# Designing a nanobody against a four-helix bundle copper-binding protein

The target is a four-helix bundle copper-binding protein from an unclassified Bdellovibrio, and the sequence shown may be one domain of it. The site is a helical face, rich in charged side chains, together with the neighbouring C-terminal tail.

Target sequence: MIPNPSQDSDTAKAIKACFSCSRTCLETLQYCLHQKVSKFTGKQLAILQFCADSCQTSAGMMMADISIHHQSCELTFELCTRCAEECERYQDDTVMSRCADECRRCADICRAMAGMTVQISGNGGREATKPARP

Starting nanobody: EVQLLESGGGLVQPGGSLRLSCAASGRTIRDYAIAWFRQAPGKERELVSEIFYSGYTIYADSVKGRFTISRDNSKNTLYLQMNSLKPEDTAVYYCNAERYGYGLYTDYWGQGTLVTVSS

Here is the predicted structure of the unmutated complex.
Amino acid sequence: MIPNPSQDSDTAKAIKACFSCSRTCLETLQYCLHQKVSKFTGKQLAILQFCADSCQTSAGMMMADISIHHQSCELTFELCTRCAEECERYQDDTVMSRCADECRRCADICRAMAGMTVQISGNGGREATKPARP
Amino acid sequence: EVQLLESGGGLVQPGGSLRLSCAASGRTIRDYAIAWFRQAPGKERELVSEIFYSGYTIYADSVKGRFTISRDNSKNTLYLQMNSLKPEDTAVYYCNAERYGYGLYTDYWGQGTLVTVSS
Repeated sequence: MIPNPSQDSDTAKAIKACFSCSRTCLETLQYCLHQKVSKFTGKQLAILQFCADSCQTSAGMMMADISIHHQSCELTFELCTRCAEECERYQDDTVMSRCADECRRCADICRAMAGMTVQISGNGGREATKPARP
Repeated sequence: EVQLLESGGGLVQPGGSLRLSCAASGRTIRDYAIAWFRQAPGKERELVSEIFYSGYTIYADSVKGRFTISRDNSKNTLYLQMNSLKPEDTAVYYCNAERYGYGLYTDYWGQGTLVTVSS
């Protein structure tokens, strides 16, 4: 990896986490495809693939310091969250549990990198904007 | 529903230390991303530090190396250890708990605790 002068410790951690998550999602996809009695839906398999693709895209954008990486991280956050949710349906399966944990970690890091603003909603849902992540 | 109560604020001299606590009740904080925010007089509320669901942490540049966020799931409590305090750290500090996923988004705020760093 060629260092980017504007890249910092948090960005480096995010790049590493995205590549690790992508690898884990692809390994988990292969695990699911090789089960003798499939319990996994096509949508669950697709989410694993899309999560992996999105992680690679976000890591690549961060490495290249392409300004739209905040937007790609927002999508990666959503895909990793959904992927974790699907894997969590299989709590007794250690492969699925490990993938869920990895996806939750990646989702958290991508949320931080995206600089998301949080709005308070509900009956007390007056506009109280949570500041963007540094 | 989660209720958050901050404590540990007070008056401290520059260079001093304080430890803030955020006690949660109603639900376990292990399922939440928990953050400290602060608001100085005349300024906007800003993120100080956050510990996410997975244990990943971030810090504002202004506090890196001086503040440490942590949580104790057994006591359902979030902490902020503040060292080498400066007058610029004077603010009301707020605890925030956020949960997302499964088609839901919720977040909760505490009432705040005042930290004054007096020269």

Numbering is sequential along each chain and follows no antibody scheme. All structures and effects come from computational prediction, and none has been confirmed by experiment. Each trial is compared with the template, the best design so far.

## Trial 1: F52L/S54D

In the nanobody's CDR2, F52 rests against target D108, R111, A112 and R133. S54 touches target R105 and hydrogen-bonds to D108.

The pair is predicted to be severely damaging, and the starting design remains the template. No reliable binding mode emerges. Aspartate may be repelled by target D108, and leucine may cover less surface than the ring, but these effects cannot be separated.

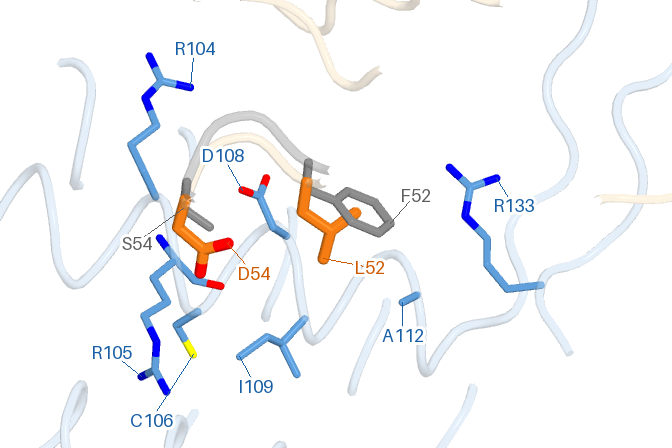
F52L/S54D overlaid on the template's pose near target R105, D108 and A112, with old side chains gray, new ones orange and target residues blue. These views use one predicted model apiece and draw its polar contacts as dashes; the text counts only contacts that most of the models share.

## Trial 2: Y53P/G101Y

CDR2 residue Y53 lies against target R104 and makes a backbone hydrogen bond to target D108. G101, in CDR3, only grazes target T81 and E85.

Together the substitutions are predicted to be advantageous, giving a new template. P53 merely brushes target D108, and Y101 brushes E85. The nanobody repositions, bringing its Y56 against target K13. The new side chains' contacts do not explain the gain, although proline might favor a useful loop shape.

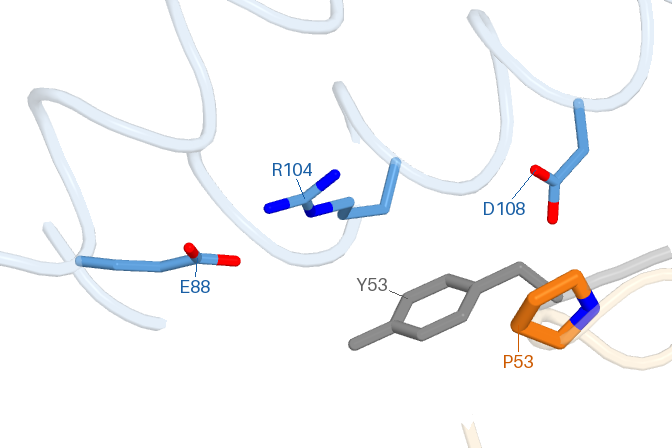
Y53P beside target E88, R104 and D108.

## Trial 3: P53Y/T57I

P53 has only its light contact with target D108, while CDR2 residue T57 has no consistent partner.

This combination is predicted to be damaging and is dropped. Y53 again meets target R104, I57 finds no partner, and the nanobody's Y56 leaves target K13. This fits a preference for proline at 53, though T57I could also be responsible.

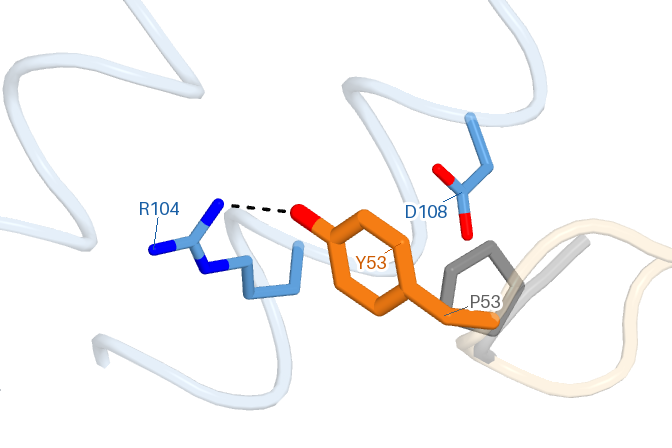
P53Y beside target R104 and D108.

## Trial 4: E50D/D107K

In the template, CDR2 residue E50 forms a salt bridge with target K130. CDR3 residue D107 makes no lasting contact.

The variant is predicted to be damaging, so the template stands. The nanobody binds in a different orientation, with D50 unpaired and K107 skimming target Q119, E127 and T129. Aspartate may be too short for the salt bridge, but the charge reversal at 107 could matter too.

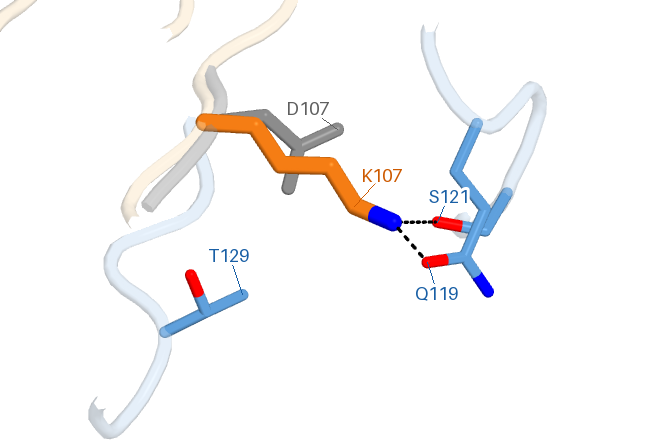
D107K near target Q119, S121 and T129, with the old nanobody overlaid on the new pose.

## Trial 5: Y101S

The large ring of the nanobody's Y101 makes only glancing contact with target E85.

Serine is predicted to be advantageous and enters the template. S101 hydrogen-bonds to target E85 and R104, while the nanobody's Y100 moves from target R111 to touch and hydrogen-bond with E78. A small hydroxyl group can both donate and accept hydrogen bonds, which probably suits this space between opposite charges.

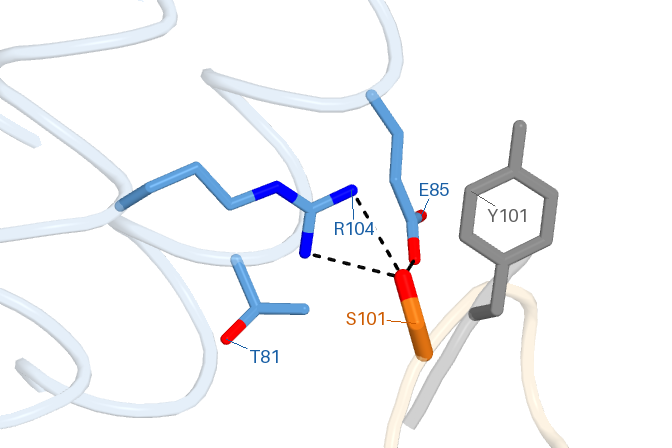
Y101S among target T81, E85 and R104.

## Trial 6: I58N/Y102S

CDR2 residue I58 sits against target A112 and R133. In CDR3, Y102 lies on target E85, bonds to it through the backbone, and hydrogen-bonds to target E88.

These substitutions are predicted to be strongly damaging and are discarded. The complex can no longer be modelled with confidence. Both remove nonpolar surface, a plausible cost that cannot be assigned to either alone.

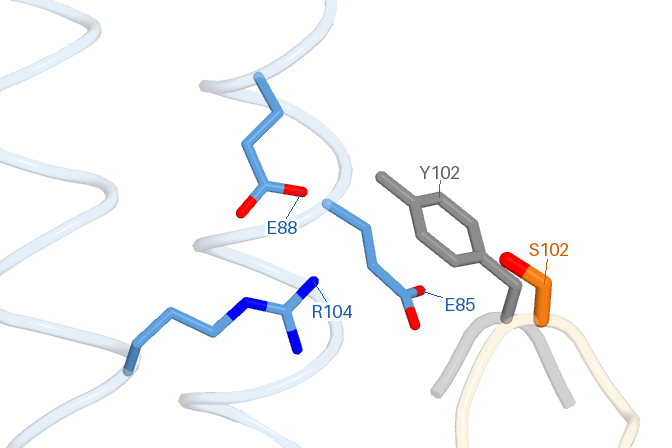
Y102S overlaid on the template's pose near target E85, E88 and R104.

## Trial 7: E98L

CDR3 residue E98 forms salt bridges with target R111 and K130, and also lies against K130.

Leucine here is predicted to be damaging, leaving the template unchanged. L98 and the nanobody's N96 now touch target V118. Its E50 switches from target K130 to R111, and framework F37 loses target K130 and P131. In this background, the new nonpolar contact apparently fails to repay the lost grip on the tail.

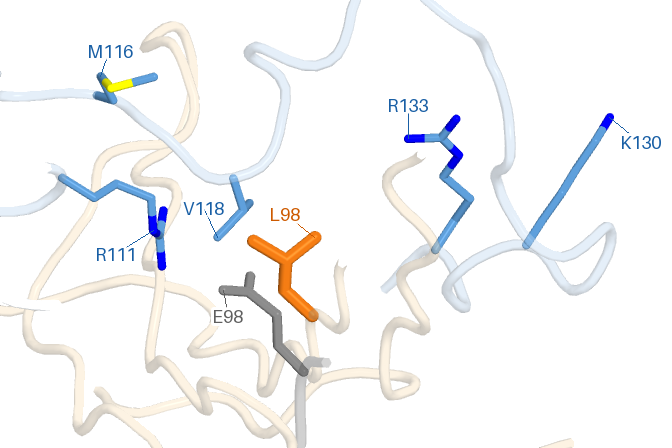
E98L near target R111, V118 and K130.

## Trial 8: S101V/Y102R

The nanobody's S101 hydrogen-bonds to target E85 and R104, and Y102 engages target E85 and E88.

Replacing both is predicted to be damaging, and neither change is kept. V101 has no stable contact. R102 forms a salt bridge with target E85 but also approaches target R82. Repulsion there, or the missing hydroxyl at 101, may outweigh the new ion pair.

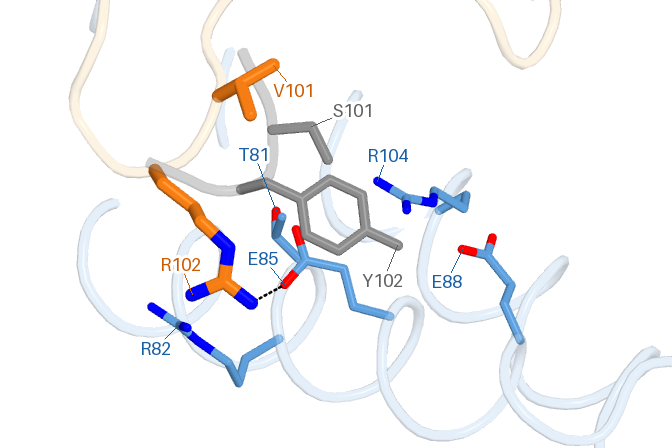
S101V/Y102R near target R82, E85, E88 and R104.

## Trial 9: F52H/Y56R

The nanobody's F52 covers target D108, R111 and A112, while Y56 rests on target I109 and A112.

The change is predicted to be highly damaging and is not adopted. No dependable placement of the nanobody is found. More polar side chains probably suit the nonpolar I109 and A112 patch poorly, though neither substitution is tested alone.

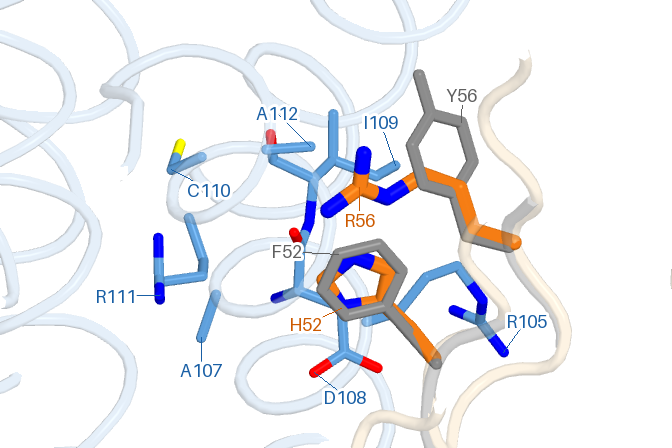
F52H/Y56R overlaid on the template's pose near target D108, I109, R111 and A112.

## Trial 10: S101T

The nanobody's S101 links target E85 and R104. Threonine retains the hydroxyl and adds a methyl group.

This substitution is predicted to be damaging, so serine stays. T101 bonds to target E85 but no longer to R104, and neighbouring Y102 loses its bond to target E88. Branching may restrict how the hydroxyl and loop can sit.

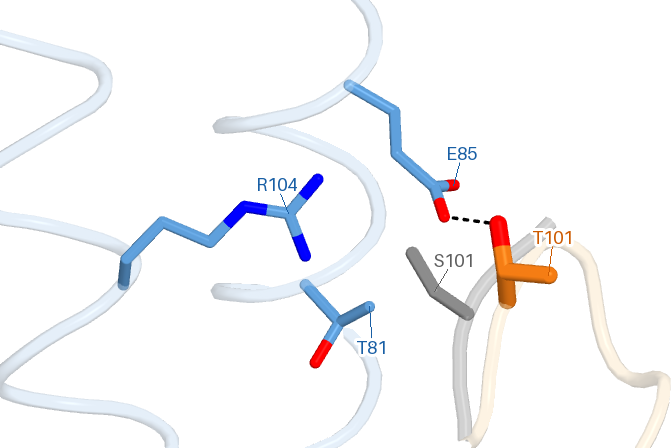
S101T among target T81, E85 and R104.

## Trial 11: S54R

The nanobody's S54 lies against target R105 and bonds to target D108 through both backbone and side chain.

Arginine is predicted to be severely damaging, and the template is retained. The model finds no convincing complex. Although arginine could pair with target D108, it is bulky and would sit beside positive R105. Together with trial 1, this suggests a need for a small, neutral residue.

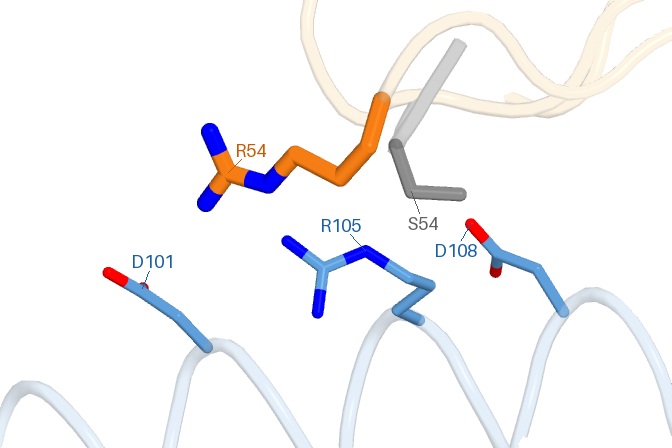
S54R overlaid on the template's pose near target D101, R105 and D108.

## Trial 12: Y100L

CDR3 residue Y100 contacts target F77 and E78 and hydrogen-bonds to E78.

The substitution is predicted to be strongly damaging and is set aside. L100 touches target F77 and R111 but loses E78. The nanobody's S101 also loses its hydrogen bonds, and Y102 its backbone bond to target E85. Tyrosine therefore seems to position this whole stretch of CDR3.

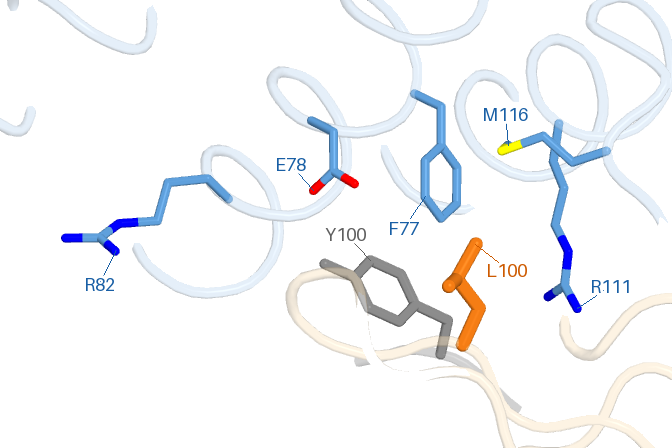
Y100L near target F77, E78 and R111.

## Trial 13: S101G/L104R

S101 bonds to target E85 and R104, whereas the nanobody's own L104, in CDR3, has no regular partner.

This pair is predicted to be highly damaging and is not carried forward. G101 only brushes target T81 and E85, the new arginine finds no partner, and Y100 leaves target E78. Losing the serine hydroxyl is a likely cause, but the arginine may also disturb the loop.

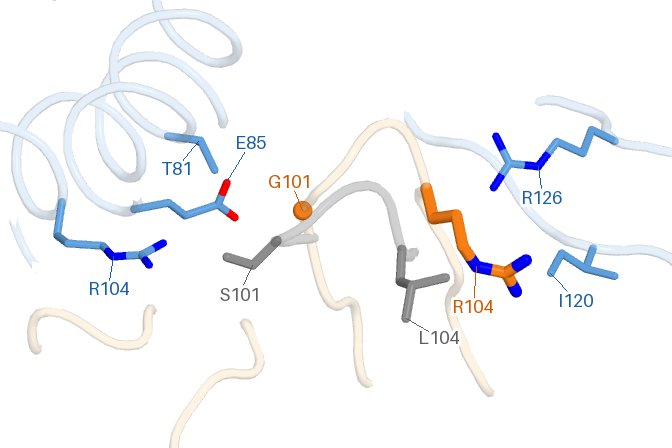
S101G/L104R with target T81, E85, R104, I120 and R126.

## Trial 14: E50D/Y56V

The nanobody's E50 pairs with target K130, and Y56 spans target I109 and A112.

Shortening both is predicted to be severely damaging, so the template holds. D50 is unpaired, as in trial 4, and V56 reaches target I109 but not A112. Reduced reach at either position could account for the result.

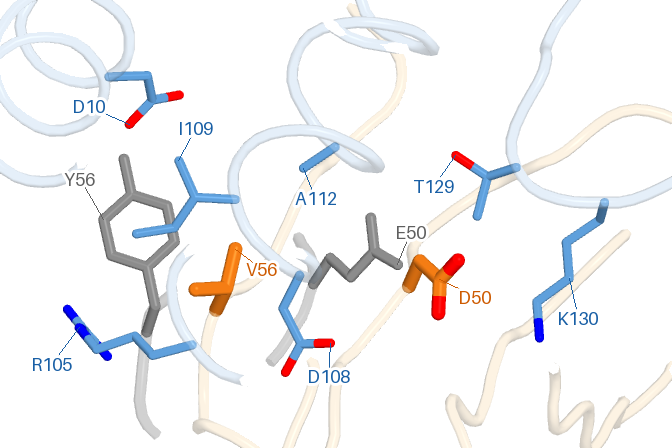
E50D/Y56V near target I109, A112 and K130.

## Trial 15: E98L/Y105W

The nanobody's E98 pairs with target R111 and K130, while CDR3 residue Y105 rests on target N123.

The combination is predicted to be advantageous and becomes the template. W105 settles against target F77, R111 and M116, while L98 only skims R111, T117 and V118. Framework F37 trades target K130 and P131 for V118, framework R45 meets target I120, and E50 pairs with target R111.

Since E98L alone is predicted to be damaging, tryptophan probably supplies the gain by covering a largely nonpolar patch. Whether it needs L98 beside it is untested.

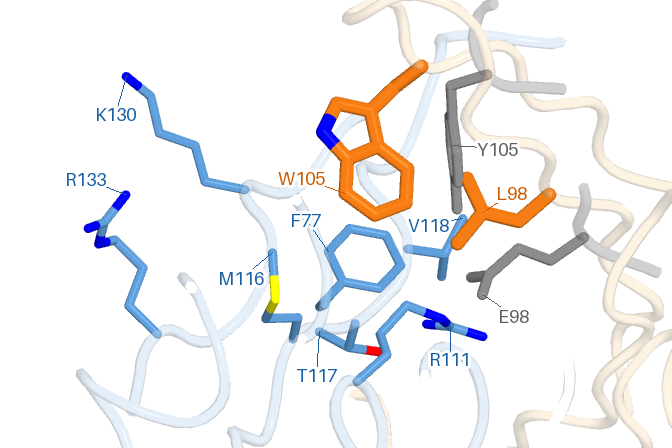
E98L/Y105W near target F77, R111, M116 and V118.

## The final design

The best design overall carries Y53P/E98L/G101S/Y105W. It is predicted to be far better than the start, with a confidently modelled interface.

Final nanobody: EVQLLESGGGLVQPGGSLRLSCAASGRTIRDYAIAWFRQAPGKERELVSEIFPSGYTIYADSVKGRFTISRDNSKNTLYLQMNSLKPEDTAVYYCNALRYSYGLWTDYWGQGTLVTVSS

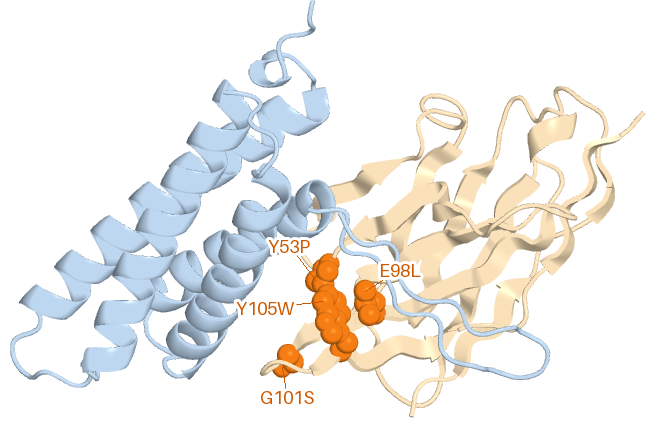
The final complex, with the target pale blue, the nanobody pale orange and the side chains that differ from the start as orange spheres.

## What the target wants

In CDR2, the predictions favor a small, neutral S54 at target D108, with nonpolar surface from F52, Y56 and I58 around target I109 and A112. They also favor the longer acid E50, which ends up paired with target R111, and probably proline at 53. Support for all but S54 comes from paired substitutions.

In CDR3, they favor tyrosine at 100 against target F77 and E78, and probably at 102 against E85. Serine is the preferred residue tried at 101, although its hydrogen bonds are not evident in the final complex. W105, accompanied by L98, covers target F77, R111 and M116, while framework F37, R45 and W109 meet the tail around target V118 and I120.

The predictions argue against charge or bulk at nanobody position 54, branching at 101, smaller or more polar replacements for the interface aromatics, and removing E98's salt bridges without compensating packing.